A phenylalanine juts from a β-strand of the ATP synthase epsilon chain, sharing its surface with a leucine, valines, a loop proline and several glutamates. Against this target site, a 90-residue minibinder lays its fourth and fifth helices.

Target sequence: MAEFSFELVSPERVLMSESVEHVVLPGSEGLLGVLSGHSPAVVTLKPGVISVLSGSTVKRKIYVRGGFAEINPETVTVLAEHAVDTEAADKDAISSELSVAEEDLADASDDDARYIAQSAIDALKSL

Starting binder: NLAERFEGLTEEELEEELREIVKQLPSLEDVFEFFKELAKDYLDDPRIRHFLRWFKQFVKNANPEDADRFLEIAIRFFTILLAEARAENQ

Computed backbone of the complex, before any changes:
């Protein structure tokens, strides 16, 4: 299967910079599957899990929040305020992110903030 | 003023102009102040506020080995968001 360049960056580091076959992004309007040759787009991400696949197999999952993706036919670049590679993270890191999301829900002052916080909770519990 | 400097530019022309200005700035802190000044009339756009928050964290935490790559990515995203915010206000 054709590959494209996938790069995931946070303010501190590059979490991934690899050739991949398929990624599924948690777009603010719904899950977006990206393959080589995808038409150009810039999308806002909601808190959620980026899945990297080979064929039908999920090879890697990264939790992100506060993100954007630039999609081009041969490249995808994700910029995220925070990203946790679930393969490298210990269980304390996931629990800490869940606690942050639950506090954000409790502190939310409008419907958009509640939606964002709930999306984060749902994604983290799905791990 | 800065709005007049960039008036009428295409997105591609805006990106190139921003890249050239950023090359001349002596620090990432100065780049952040420049982005804030350009974005000041669009702060009601949550995408603009989100980008500025991300860039602030990048300035605080940037690994020097990756800073040039991160800055190139940042300029591209800021250009897109700024162009869209400006178009919506016209």
């Amino acid at each position: 299967m054709a590959e494209f360049s996938f790069e995931l960056v946070s303010p501190e580091r590059v979490l991934m910079s690899e050739s991949v076959e398929h990624v599924v992004l948690p777009g603010s309007e719904g899950l977006l599957g990206v393959l080589s040759g995808h038409s150009p787009a810039v999308v806002t991400l909601k808190p959620g899990v980026i899945s990297v696949l080979s064929g039908s197999t999920v090879k890697r999952k990264i939790y992100v929040r506060g993100g954007f993706a630039e999609i081009n036919p041969e490249t995808v670049t994700v910029l995220a305020e925070h990203a946790v590679d679930t393969e490298a993270a210990d269980k304390d890191a996931i629990s800490s992110e869940l606690s942050v999301a639950e506090e954000d829900l409790a502190d939310a002052s409008d419907d958009d903030a509640r939606y964002i916080a709930q999306s984060a909770i749902d994604a983290l519990k799905s791990l | 003023n800065l709005a007049e400097r960039f008036e009428g530019l295409t997105e591609e022309e805006l990106e190139e102009e921003l890249r050239e200005i950023v090359k001349q700035l002596p620090s990432l802190e100065d780049v952040f102040e420049f982005f804030k000044e350009l974005a000041k009339d669009y702060l009601d756009d949550p995408r603009i506020r989100h980008f500025l928050r991300w860039f602030k964290q990048f300035v605080k935490n940037a690994n020097p080995e990756d800073a040039d790559r991160f800055l190139e990515i940042a300029i591209r995203f800021f250009t897109i968001l700024l162009a869209e915010a400006r178009a919506e206000n016209q």

All structures and outcomes here are computed, and none has been confirmed by experiment. Each variant changes the current lead, the best binder so far, beginning with the starting design.

## Variant 1: I73K

What does lysine do in place of Ile73, on the binder's helix 5?

Prediction: I73K is expected to reduce affinity. The isoleucine only grazes target Glu7, Val9, Thr77 and Leu79, yet with lysine the binder has no reliable placement. A charge may be unwelcome beside this partly nonpolar patch.

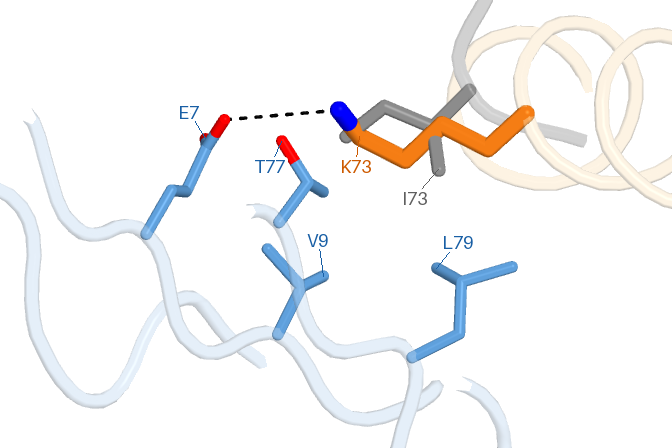
I73K, with the old side chain gray, the new one orange, and target Glu7, Val9, Thr77 and Leu79 blue. Here and below, any dashes link polar atoms that lie close in one sampled model; the text follows the consensus of the predictions, so the two can differ.

## Variant 2: F77M

How does flexible methionine compare with the ring of binder Phe77?

Prediction: F77M leaves expected affinity about the same. Methionine loses target Ala69 but still covers Phe68, Glu70 and Leu79, which may be enough here. The current lead keeps phenylalanine.

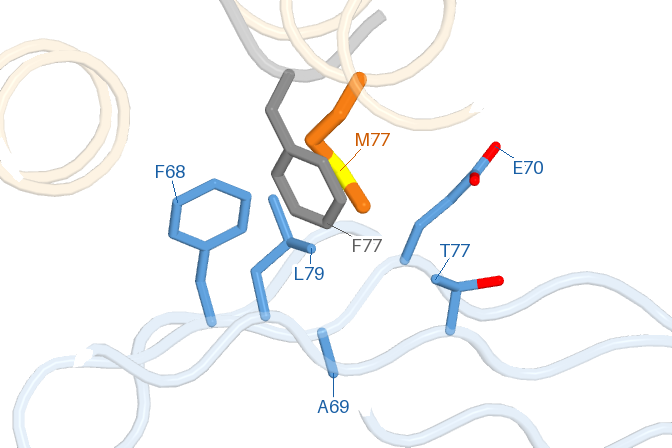
F77M beside target Phe68, Ala69, Glu70 and Leu79.

## Variant 3: W54F

What happens when binder Trp54, on helix 4, becomes a smaller aromatic?

Prediction: With W54F, the design is less likely to bind, by the model. Tryptophan lies against target Ser10, Pro11, Leu79 and Glu81 and hydrogen-bonds to the backbone of Ala80. Phenylalanine cannot donate that bond, but its complex is too uncertain to establish the cause.

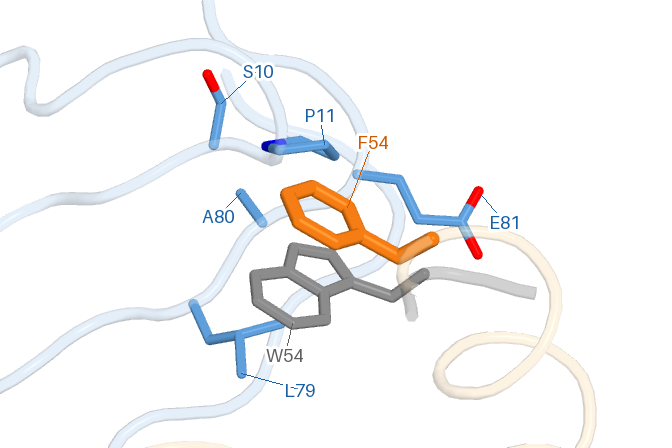
W54F laid onto the earlier pose, near target Pro11, Leu79 and Ala80.

## Variant 4: A3S+L81F

What comes of pairing serine on helix 1 with phenylalanine on helix 5?

Prediction: A3S+L81F is expected to reduce affinity sharply. Binder Ala3 has no lasting contact with the target, while binder Leu81 rests on target Phe68. No dependable complex emerges, and the two changes cannot be judged separately.

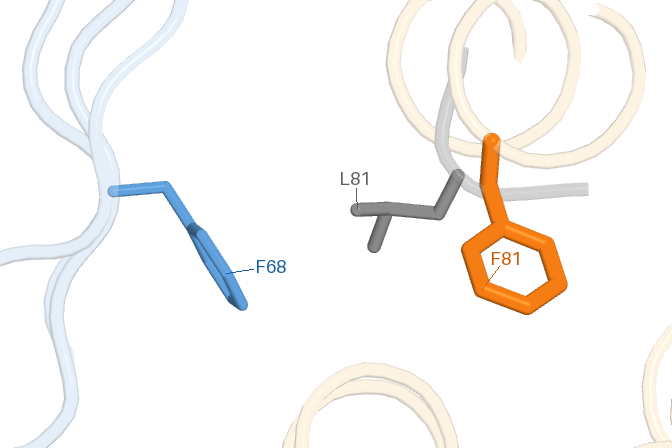
L81F laid onto the earlier pose, beside target Phe68.

## Variant 5: I73V

Does it matter if binder Ile73 is one carbon smaller?

Prediction: I73V makes binding less likely, by the model, and leaves the pose unresolved. Isoleucine only just reaches target Val9 and Leu79, so valine may fall short of them.

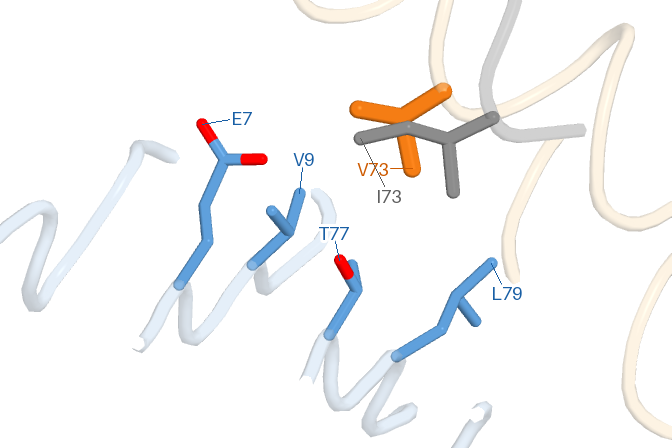
I73V near target Glu7, Val9, Thr77 and Leu79.

## Variant 6: Q57E+R69H

What if the binder takes on an acid and trades an arginine for histidine?

Prediction: Q57E+R69H is about as likely to bind as the current lead, by the model. Binder Glu57 meets target Pro11 as glutamine does. Binder His69 replaces a salt bridge to target Glu7 with a hydrogen bond and packing, so both partners stay engaged. Neither change is kept.

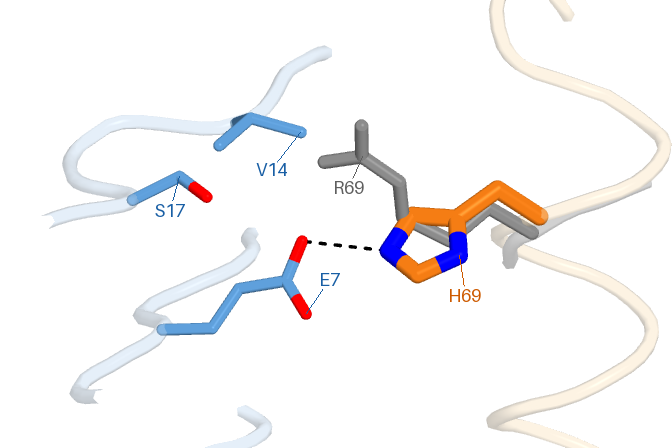
R69H with target Glu7, Val14 and Ser17.

## Variant 7: N63D+F70T

How does the binder fare with aspartate in a loop and threonine replacing a ring on helix 5?

Prediction: N63D+F70T is expected to enhance affinity greatly. Binder Phe70 spreads over target Val9, Glu12, Arg13 and Val14, whereas threonine touches only Val9. Binder Asp63 forms a backbone-to-backbone hydrogen bond with target Glu12, which asparagine merely brushes. Binder Asp66 now settles against target Arg13 and Val14, hydrogen-bonding to the latter's backbone.

Removing the ring may let this region sit closer, though neither change can claim the credit alone. Both enter the current lead.

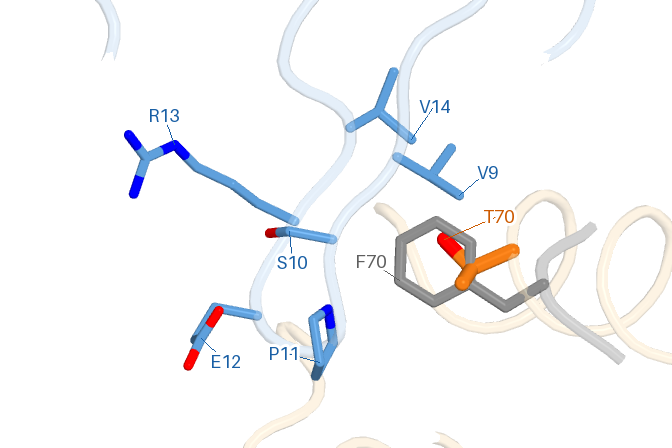
F70T beside the target stretch from Val9 to Val14.

## Variant 8: W54L

What does leucine, nonpolar but without a ring, do in place of binder Trp54?

Prediction: W54L leaves the design far less likely to bind, by the model. Leucine retains target Leu79 and Glu81 but gives up Ser10, Pro11 and the bond to Ala80. Binder Asp63 and Thr70 also lose their contacts, suggesting that the disturbance spreads along the interface.

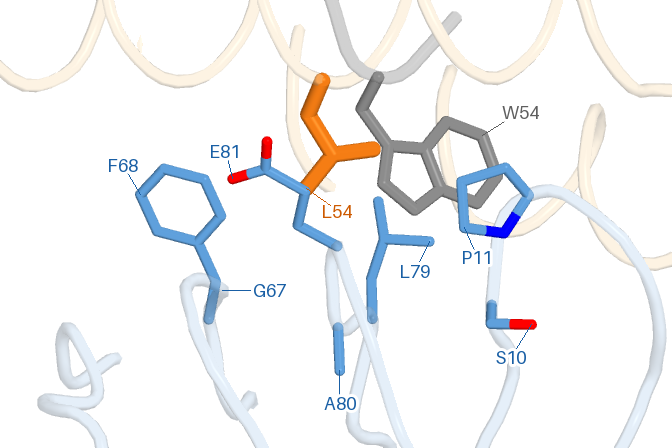
W54L among target Ser10, Pro11, Leu79 and Glu81.

## Variant 9: R69H+F77M

How do two previously tried changes behave together on the current lead?

Prediction: R69H+F77M is expected to reduce affinity substantially. Binder His69 offers target Glu7 a hydrogen bond instead of a salt bridge, and binder Met77 loses the ring's contact with target Thr77. The backbone bond to target Glu12 also disappears. Changes that seem harmless in one setting may be costly when combined or moved to another.

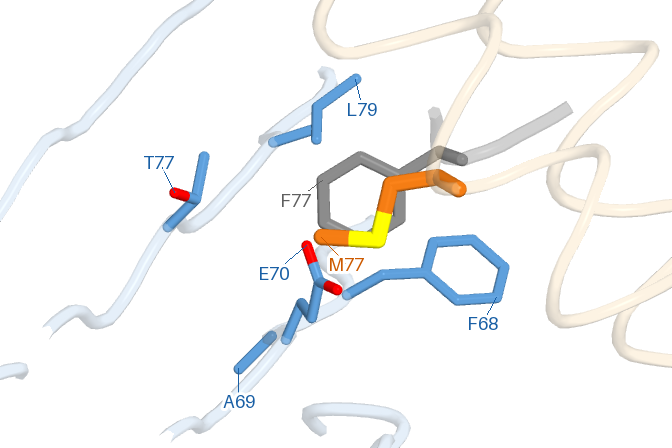
F77M against target Phe68, Glu70, Thr77 and Leu79.

## Variant 10: Q57L

What follows from making binder Gln57 nonpolar?

Prediction: Q57L is expected to reduce affinity. Leucine keeps target Pro11 and adds Glu81, while binder Phe51 replaces binder Arg47 against target Phe68. These contacts do not readily explain the decline.

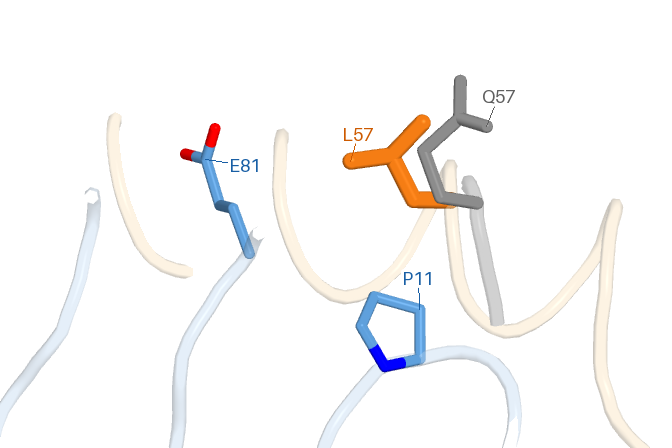
Q57L with target Pro11 and Glu81.

## Variant 11: F58T

How does swapping phenylalanine for threonine play out on helix 4?

Prediction: F58T makes binding much less likely, by the model. Binder Phe58 leans on target Pro11, and with threonine the binder finds no convincing position. Aromatic faces pair well with proline rings, a fit that a small polar side chain probably cannot reproduce.

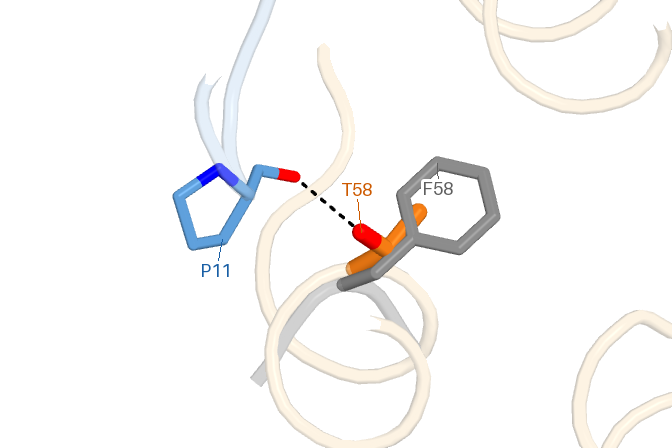
F58T next to target Pro11.

## Variant 12: W54V+N61R

What if helix 4 carries valine at position 54 and arginine at 61?

Prediction: W54V+N61R is expected to reduce affinity steeply. The pair replaces both the broadly packed binder Trp54 and binder Asn61, which touches target Glu12. The new contacts cannot be read reliably, and either change could be responsible.

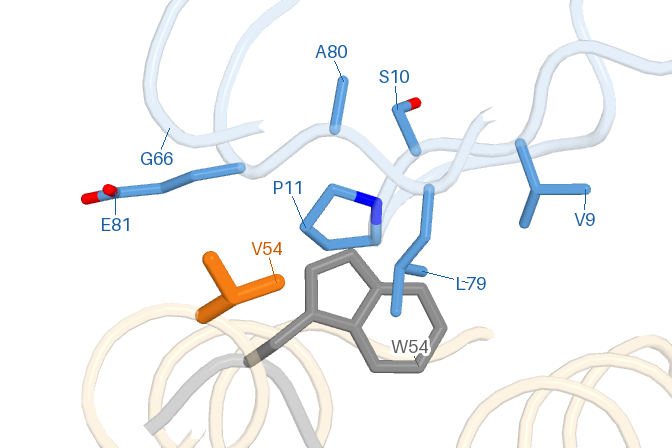
W54V near target Pro11, Leu79 and Glu81.

## Variant 13: W54R

How does arginine fare at binder position 54, near both an acid and a leucine of the target?

Prediction: By the model, the W54R variant is far less likely to bind. No trustworthy pose takes the place of tryptophan's packing. Although target Glu81 could offer a salt bridge, burying a charge against target Leu79 plausibly costs more.

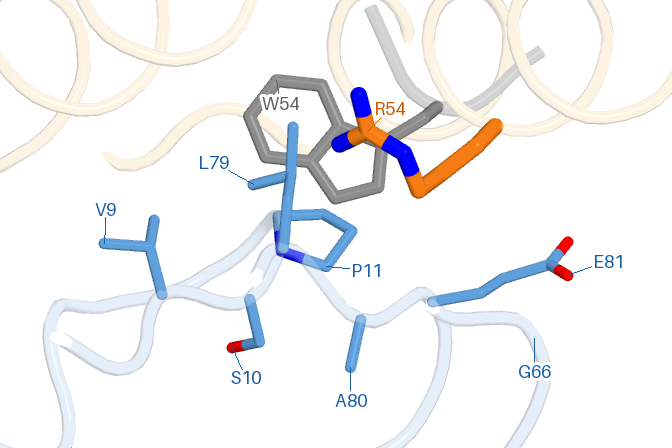
W54R with target Pro11, Leu79 and Glu81.

## Variant 14: L81F

What does phenylalanine at binder position 81 do as a single change?

Prediction: L81F is expected to enhance affinity markedly, and it joins the current lead. Like leucine, the new ring rests on target Phe68, where an aromatic pairing may fit more snugly. Binder Ile73 gains target Glu7, although binder Arg47 and Asp63 lose contacts. The contrast with variant 4 could reflect the absence of A3S or the presence of N63D+F70T.

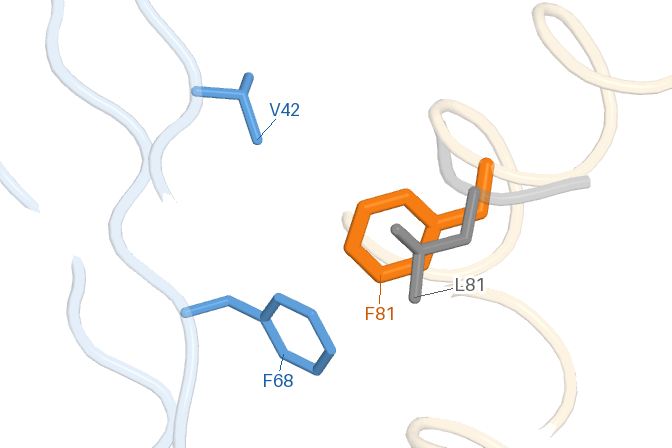
L81F beside target Val42 and Phe68.

## Variant 15: Q57G+R69E

What results from glycine on helix 4 together with a charge reversal on helix 5?

Prediction: Q57G+R69E is much less likely to bind, by the model. Binder Gly57 hardly reaches target Pro11, and binder Glu69 loses arginine's salt bridge to target Glu7. Repulsion between the acids and glycine's tendency to loosen helices could both contribute.

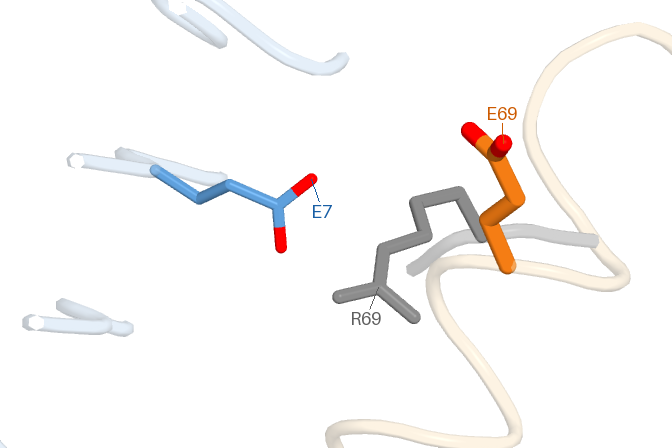
R69E and target Glu7.

## Variant 16: Q57D+I73M

What about a short acid at binder position 57 and an unbranched chain at 73?

Prediction: Q57D+I73M is expected to reduce affinity greatly. Aspartate still meets target Pro11, and methionine keeps isoleucine's partners, target Glu7, Val9 and Thr77. The contacts leave this result unexplained, though aspartate is generally a poor helix former.

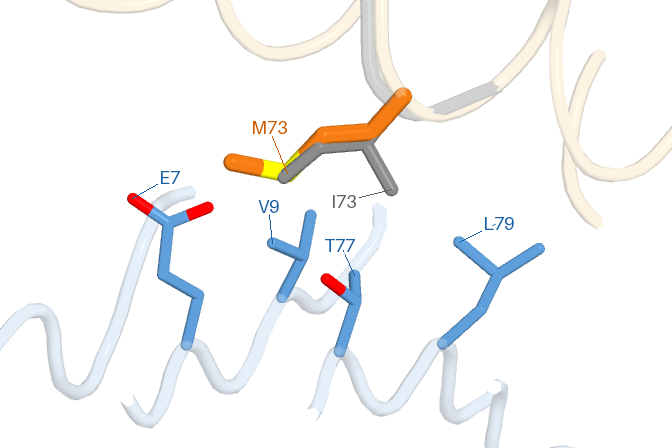
I73M among target Glu7, Val9, Thr77 and Leu79.

## Variant 17: F58T+R76K

What happens when threonine at binder position 58 accompanies a swap of one positive residue for another?

Prediction: With F58T+R76K, binding is far less likely, by the model, and the arrangement of the complex is uncertain. In the current lead, binder Phe58 covers target Pro11 and binder Arg76 forms a salt bridge with target Glu70. F58T alone does comparable harm in variant 11, so little can be concluded about lysine.

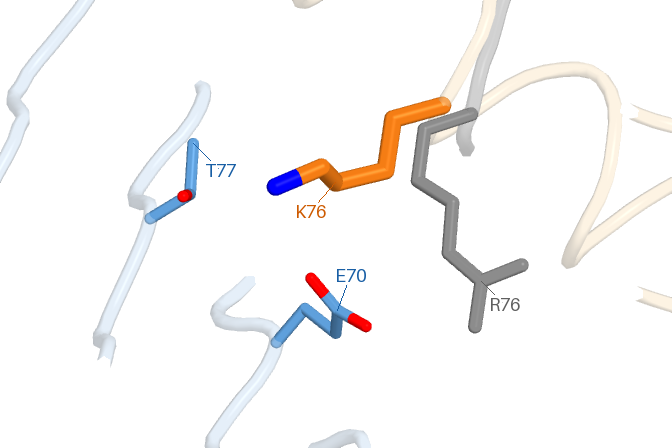
R76K near target Glu70 and Thr77.

## Variant 18: W54I

How does isoleucine compare with binder Trp54?

Prediction: W54I is expected to enhance affinity and becomes part of the current lead. Isoleucine gives up target Ser10, Pro11 and the Ala80 bond, keeps Leu79 and Glu81, and gains Phe68. Binder Arg47 returns to target Phe68, and binder Phe51 reaches target Leu79.

Packing seems to shift from the target's loop toward its strands. Since leucine fares poorly here, as does valine alongside N61R, nonpolar character appears insufficient. Isoleucine's shape may matter, or it may benefit from L81F, which those variants lack.

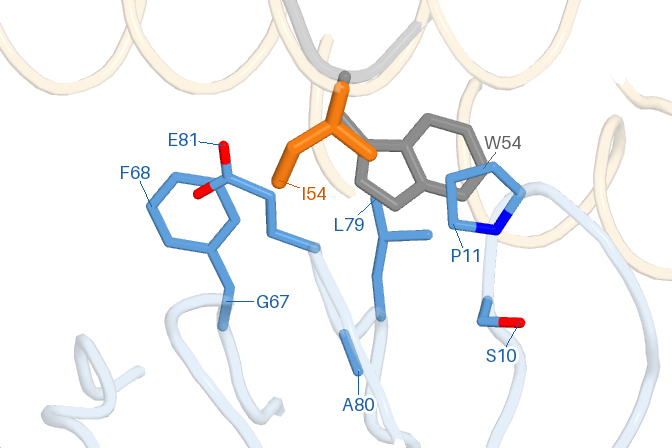
W54I among target Pro11, Phe68, Leu79 and Glu81.

## Variant 19: F58W

What does a larger aromatic do in place of binder Phe58?

Prediction: F58W is expected to reduce affinity sharply. Tryptophan keeps target Pro11, adds Val9, Ser10 and Leu79, and hydrogen-bonds to the Ser10 backbone. However, binder Asn61 leaves target Glu12 and binder Thr70 leaves target Val9. The bulkier ring may gain its contacts by displacing its neighbours.

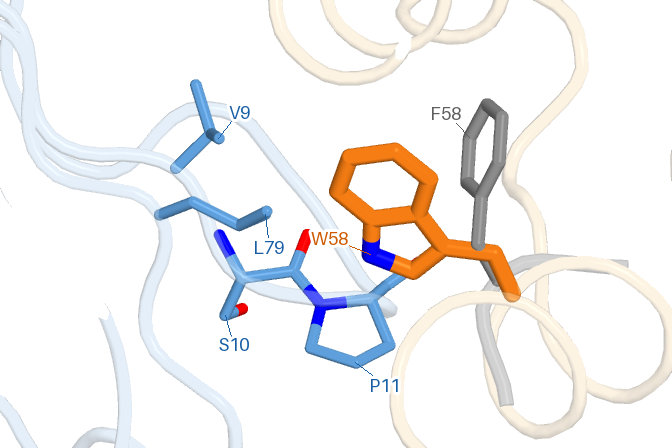
F58W with target Val9, Ser10, Pro11 and Leu79.

## What this target wants

The best design is variant 18, which carries W54I+N63D+F70T+L81F and is far more likely to bind than the starting design, by the model.

Final binder: NLAERFEGLTEEELEEELREIVKQLPSLEDVFEFFKELAKDYLDDPRIRHFLRIFKQFVKNADPEDADRTLEIAIRFFTIFLAEARAENQ

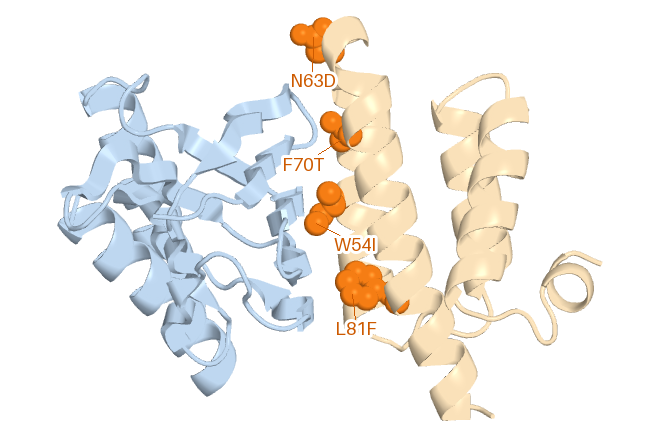
The final complex, with the target pale blue, the binder pale orange, and side chains that differ from the start as orange spheres.

The predictions favor a nonpolar core over target Phe68 and Leu79, built from binder Ile54, Phe77 and Phe81. They also favor binder Phe58 against target Pro11 and binder Ile73 beside target Val9. Along target Val9 to Val14, they prefer binder Asp63 and the small Thr70 as a pair, with binder Asp66 reaching the target backbone.

Around this core, binder Arg53, Arg69 and Arg76 form modelled salt bridges with target Glu81, Glu7 and Glu70, respectively, although no variant isolates their value. At binder position 57, nothing tried improves on glutamine.

On the binder, the predictions argue against positive charge at 54 or 73, leucine or phenylalanine at 54, valine at 73, and either threonine or tryptophan at 58. They favor side chains that fit with their neighbours over those that simply touch more of the target.